# Shaping a minibinder against ribosomal protein bL17

The starting design is a 67-residue minibinder that lays one strand along a sheet edge of its target, large ribosomal subunit protein bL17, and rests a helix on the sheet's face. Every structure and binding effect here is computed, not measured.

Target: MKTFAGRKLGRPTASRMMMLRNLATSLLQHEKIITTLPRAKELSRYAEKIITAAKGEVPVTARREVSGKVLNRDVQKKLFEVLVPRYSARSGGYTQIVRTGFRTGDSAPMALIRLIP

Starting design: MELEIERIDENTIIVIVDADDDEGDELRSALREALREAPGKDFIIIFKGSISADALAEILRRVLREQ

Folding the sequences together gives this model.
């Protein structure tokens, strides 16, 4: 039997990191996601890093950092043309997490994460 | 209202919902049904329509209280 099944605190696998990038891309695109609270917290941190990188003063550097994290070109365009202007006067806190309760079965805490309008 | 369910891997379910503000009752029913599959999994719902985040949070709170 493989010992990997008991290692819940290990480093993220490649598929989990790709999932995080895909979820961040979706959050930037659609701006509203419901998920478990731990996932929402992880996603919030990651998405805010992307927005901060896109706000960077050196356009070449900002574009380079974003291209490695946002995997959809249309979402990259939205980020620079819509989201950066939206958050130009804000120095962080581009997302909000709203706790919504616990799901039956495993009592997992659920939350809504959204981009600040 | 349109709803798509995508199973990404053995532990992750993604539901994509296109809903507007006037579809709250239909959305509540769909969320209740989708949450039956969620226990033990990373459950992610992505919202595309015009429905507001405040409405979504309230609908989800209601669904979670009623299950």
């Amino acid at each position: 039997m493989k010992t990997f099944a008991g290692r819940k605190l290990g480093r993220p696998t490649a598929s989990r990191m790709m999932m995080l990038r895909n979820l961040a891309t979706s959050l930037l695109q659609h701006e509203k996601i419901i998920t478990t609270l731990p996932r929402a917290k992880e996603l919030s941190r990651y998405a805010e890093k992307i927005i901060t990188a896109a706000k960077g003063e050196v356009p070449v550097t900002a574009r380079r950092e974003v291209s490695g994290k946002v995997l959809n070109r249309d979402v990259q365009k939205k980020l620079f043309e819509v989201l950066v202007p939206r958050y130009s006067a804000r120095s962080g806190g581009y997302t909000q997490i709203v706790r919504t309760g616990f799901r039956t079965g495993d009592s997992a805490p659920m939350a809504l994460i959204r981009l600040i309008p | 209202m349109e709803l798509e369910i995508e199973r990404i891997d053995e532990n992750t379910i993604i539901v994509i919902v296109d809903a507007d503000d006037d579809e709250g009752d239909e959305l509540r029913s769909a969320l209740r049904e989708a949450l039956r599959e969620a226990p033990g999994k990373d459950f992610i719902i992505i919202f595309k329509g015009s429905i507001s985040a405040d409405a979504l949070a309230e609908i989800l709170r209601r669904v979670l209280r009623e299950q």

In the binder's third strand, I45 and F47 pair backbones with target I34 and K32. From its second helix, L56, L60 and L64 cover a surface that includes target I34, T100, M110 and L112. Each step mutates the current lead, the best design so far, and is compared with it.

## F47->D and A57->L

What happens with aspartate in the pairing strand and leucine in the second helix?

Prediction: The variant comes out far behind. Binder F47 lay against target K32 and I34, while A57 only grazed target V98, T100 and L112. No reliable pose emerges afterward. Burying a charge in place of a ring is a plausible cause, though neither mutation is isolated.

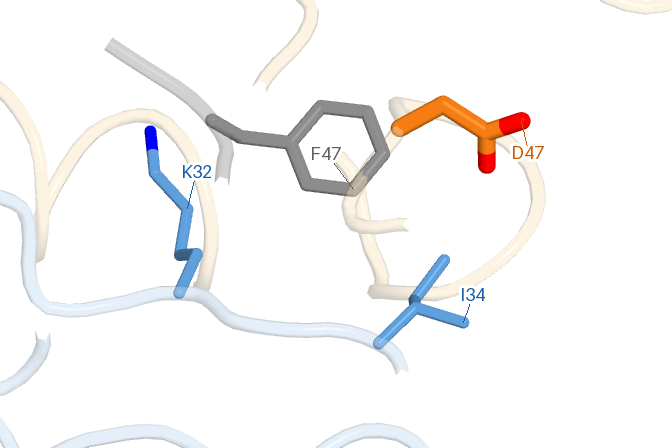
F47->D, overlaid on the earlier pose near target K32 and I34, with the old side chain gray, the new orange and target residues blue. Only one of the repeated predictions is pictured each time, with dashes for its possible hydrogen bonds; the text counts only contacts that most of the models share.

## I44->L

Does moving a side-chain branch in the third strand matter?

Prediction: It does, and leucine comes out behind. It keeps isoleucine's contact with target L23 and adds T35, but binder I14 leaves target M19 and binder I45 stops nestling against target I34. The new shape may disturb neighbouring packing.

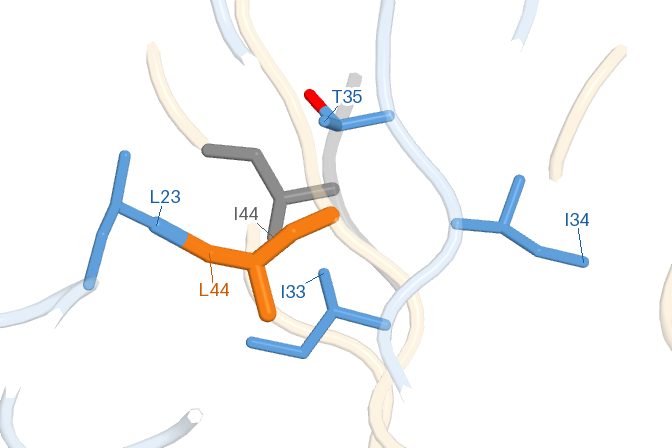
I44->L beside target L23, I33, I34 and T35.

## A38->G

What does removing a loop's methyl group do?

Prediction: The designs finish about level. The backbone hydrogen bond to target R103 survives, while positions 38 and 67 of the binder stop leaning on that arginine. That packing seems to matter little.

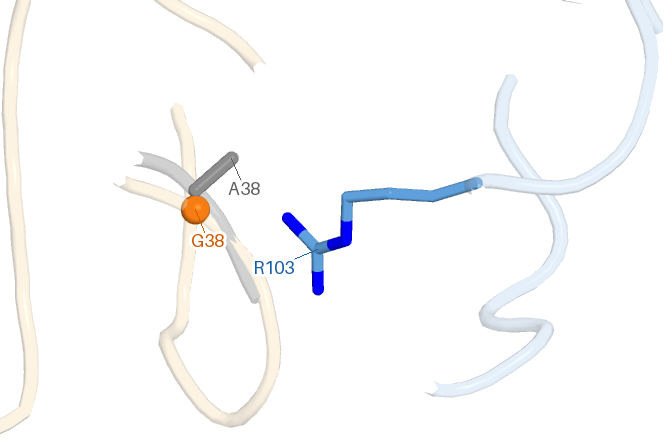
A38->G beside target R103.

## D54->E and L60->F

How does the second helix fare with a longer acid and an aromatic ring?

Prediction: This pair comes out far ahead and becomes the current lead. Where D54 hardly reached target R114, E54 forms a salt bridge. F60 retains leucine's contacts with target I34 and T100 and extends to M110. Better charge pairing and fuller nonpolar coverage could both contribute.

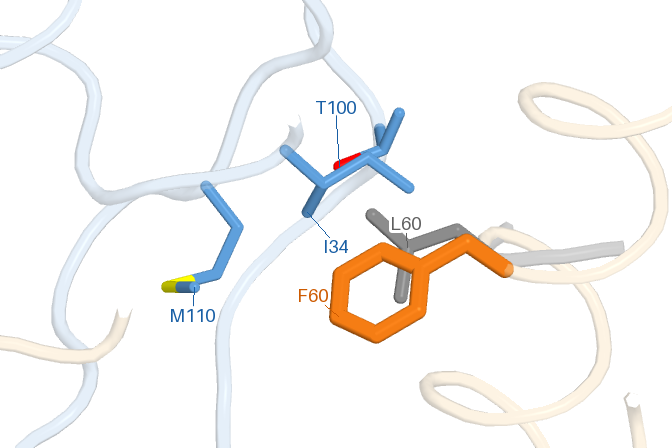
L60->F among target I34, T100 and M110.

## I8->Y and D42->E

What about tyrosine in the first strand and a longer acid in the third?

Prediction: It is roughly a tie, so the lead stays. Y8 meets target M19, where I8 had no steady contact. E42 preserves the salt bridge to target R39, lies against it and hydrogen-bonds to target T36. Added contacts need not improve predicted binding.

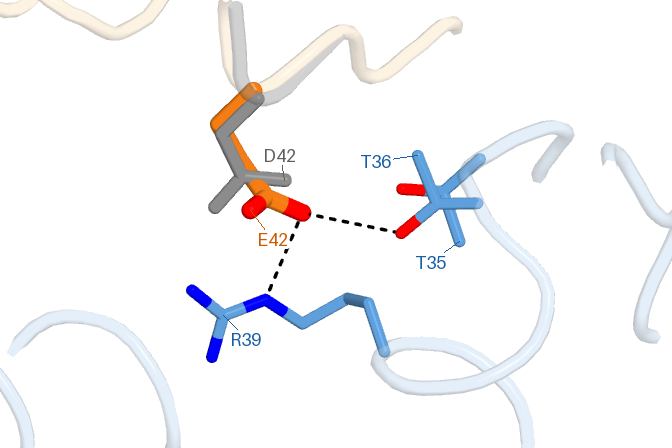
D42->E near target T35, T36 and R39.

## I44->Y, G49->F and S50->D

Suppose the third strand takes a ring, and the following loop a ring and an acid?

Prediction: Again the result is about even. Y44 spreads beyond target L23 to M19, I33, T35 and R39. However, F49 loses glycine's backbone hydrogen bond to target K32, D50 loses serine's faint touch there, and binder F47 unpairs from it. Gains and losses may cancel.

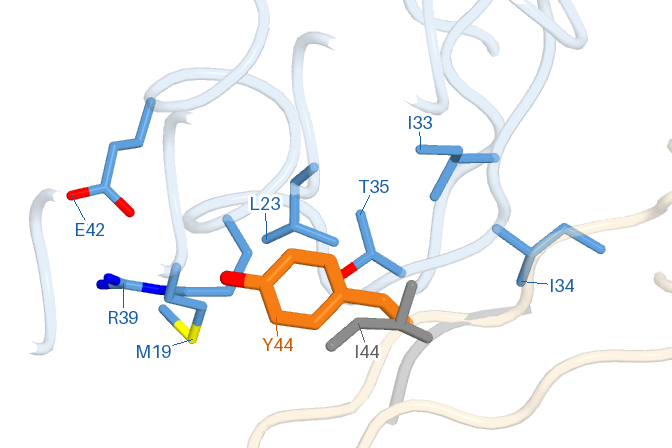
I44->Y with target residues including M19, L23, I33, T35 and R39.

## F47->Y, F60->L and L64->A

What follows from adding a hydroxyl in the strand while shrinking two helix side chains?

Prediction: The design lands far behind, with no dependable pose. In the lead, F47 covers target K32 and I34, F60 reaches target M110, and L64 spans target T100 through R103 and M110. Thinning this hydrophobic layer probably hurts, but the blame cannot be divided.

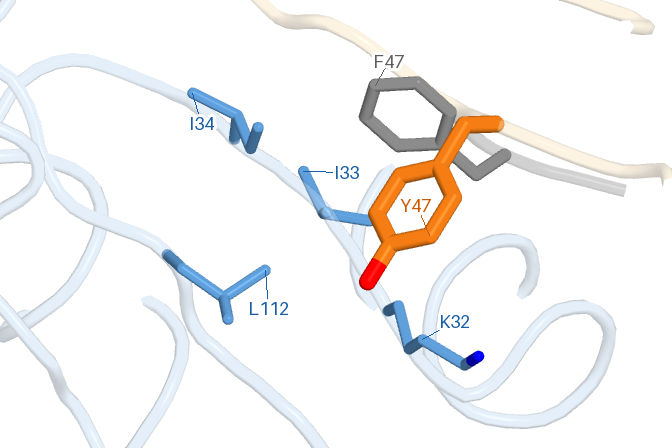
F47->Y near target K32, I33, I34 and L112.

## K41->T, F47->Y and E54->I

And if that tyrosine comes with a loop threonine and a helix isoleucine?

Prediction: This combination comes out behind. Y47 keeps phenylalanine's contacts with target K32 and I34. T41 loses the backbone hydrogen bond to target R103, and I54 gives up the salt bridge to target R114. These polar losses look likelier causes than the hydroxyl.

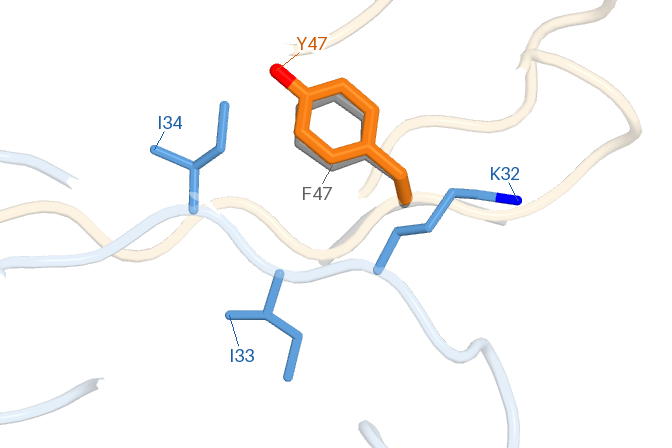
F47->Y beside target K32, I33 and I34.

## I46->M and L64->D

How do methionine in the strand and aspartate in the second helix compare?

Prediction: Together they fall far behind. M46 keeps target S26 but loses H30 and I33. D64 touches target G101 and hydrogen-bonds to the F102 backbone, abandoning leucine's contacts with T100, R103 and M110. Both sites plausibly suffer from lost nonpolar packing.

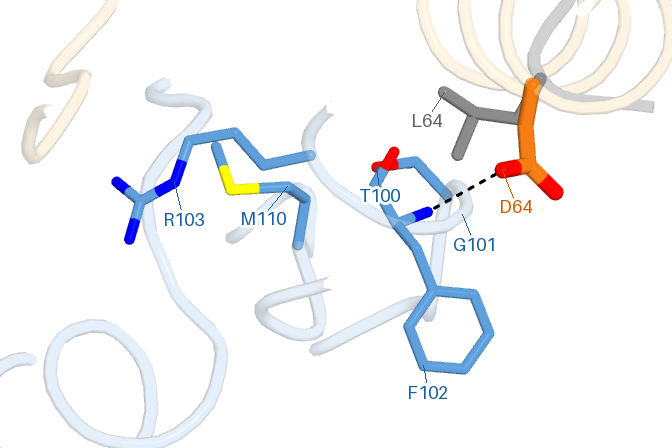
L64->D among target T100, G101, F102, R103 and M110.

## L56->F

What does a ring do at this position in the second helix?

Prediction: Phenylalanine comes out far behind. It keeps target L112 and trades K32 for I34. Elsewhere, binder G40 and F43 lose backbone hydrogen bonds to target D106 and T35, suggesting that the bulk shifts the whole binder.

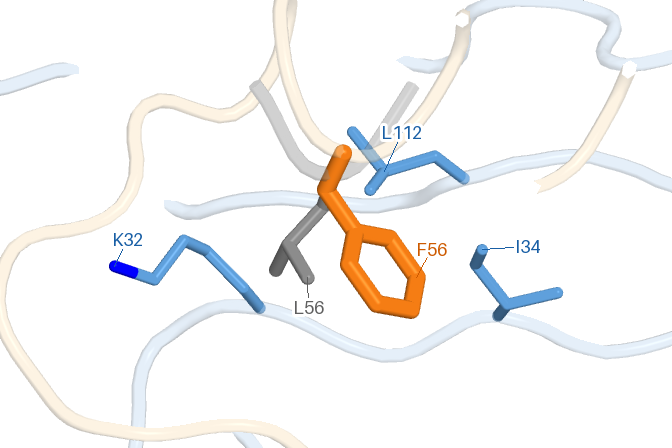
L56->F among target K32, I34 and L112.

## I44->T, I51->Y and E54->W

What if the strand takes threonine, and the loop and helix beyond it take aromatics?

Prediction: The variant finishes behind. T44 exchanges target L23 for packing and a hydrogen bond at T35. Y51 keeps the backbone bond to target K32, while W54 loses the bridge to target R114 and finds no steady partner. Either loss could be responsible.

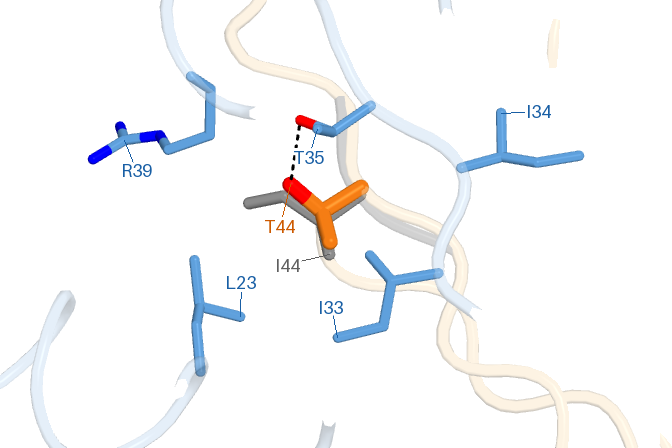
I44->T near target L23, I33, I34, T35 and R39.

## I44->L and S50->R

Does the strand leucine behave differently alongside a loop arginine?

Prediction: It comes out behind here too. L44 again touches target T35 as well as L23, and R50 loses serine's slight brush with target K32. The earlier result for leucine alone makes it the likelier cause, though these contacts do not show why.

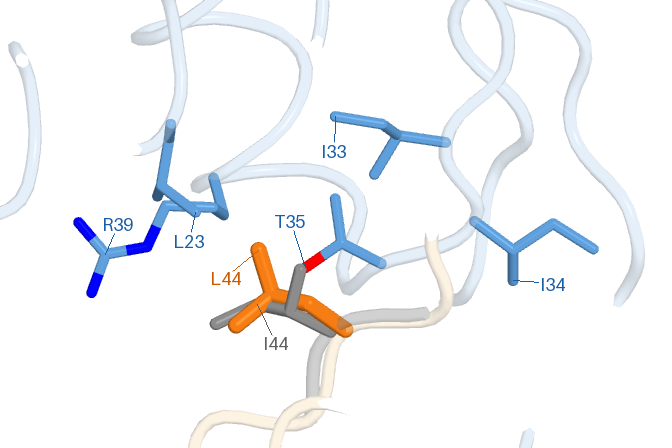
I44->L with target L23, I33, I34, T35 and R39.

## S29->R

What comes of placing arginine in the first helix?

Prediction: It comes out ahead and is carried into the current lead. Neither serine nor arginine touches the target steadily, so the contacts leave this gain unexplained.

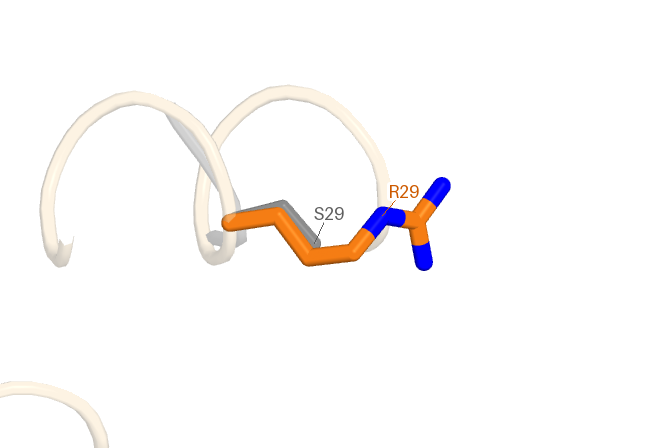
S29->R, with no target residue close enough to draw.

## I14->L, F43->L and L56->I

How do hydrophobic swaps in the second strand, third strand and second helix add up?

Prediction: The trio moves ahead and becomes the current lead. Position 14 has no steady target contact before or after, and L43 keeps the backbone bond to target T35. I56 holds target K32 while trading L112 for I34. A subtly better fit is possible, but no single mutation can claim it.

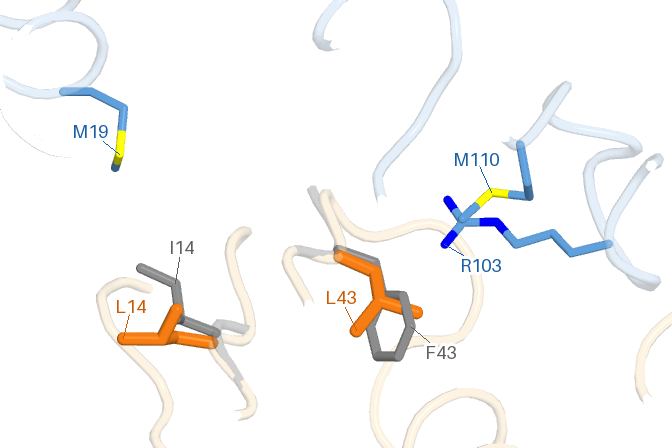
F43->L and I14->L with target M19, R103 and M110.

## A57->V

Does a somewhat larger side chain here in the second helix change anything?

Prediction: Valine runs about level, and alanine stays. V57 settles against target V98 and L112, which alanine only skimmed. There appears to be room, but little reward for filling it.

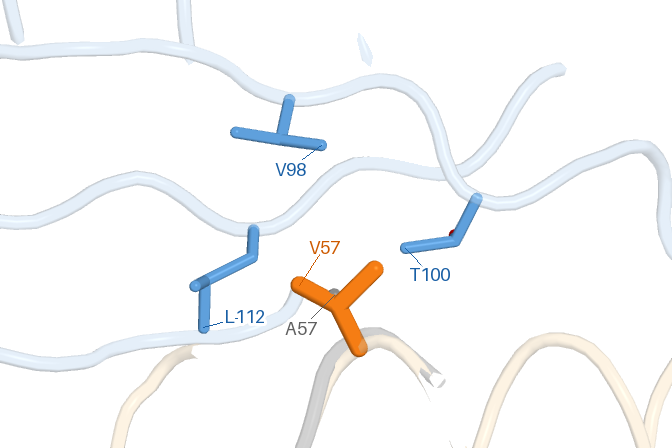
A57->V near target V98, T100 and L112.

## I56->M

What happens when this helix position becomes unbranched?

Prediction: Methionine ends up far behind. It keeps target K32 but swaps I34 for L112, and binder G49 loses its backbone bond to target K32. Leucine had the same partners as methionine, so length or flexibility may be the problem.

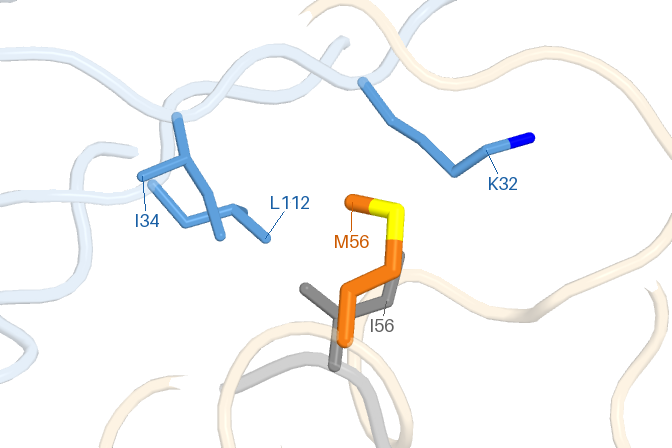
I56->M among target K32, I34 and L112.

## The resulting design

The best design carries I14->L, S29->R, F43->L, D54->E, L56->I and L60->F. It comes out far ahead of the start in the prediction, with a confidently modelled interface.

Final design: MELEIERIDENTILVIVDADDDEGDELRRALREALREAPGKDLIIIFKGSISAEAIAEIFRRVLREQ

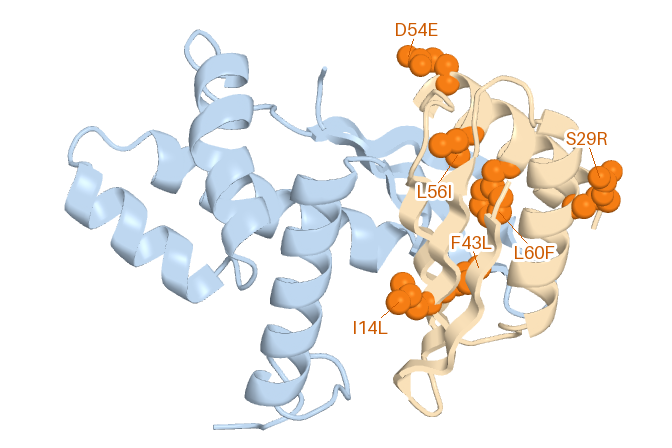
The whole final complex, target pale blue and binder pale orange, with side chains that differ from the start as orange spheres.

## What does this target want?

The predictions favor a binder strand whose backbone bonds to target K32, I34 and T35, with hydrophobic I44, I45, I46 and F47 along it. Flanking loops add backbone bonds to target K32 and R103. Acids at binder positions 42 and 54 meet target R39 and R114, with glutamate supplying the reach at 54.

On the binder's second helix, they favor a compact, branched side chain at 56, alanine or valine at 57, phenylalanine at 60 and leucine at 64. Binder R29 also helps, for reasons unknown.

The clearest things to avoid in the binder are leucine at 44 and phenylalanine or methionine at 56. Less certainly, because they came in combinations, the predictions disfavor aspartate at 47, a small or charged residue at 64, and losing the acid at 54.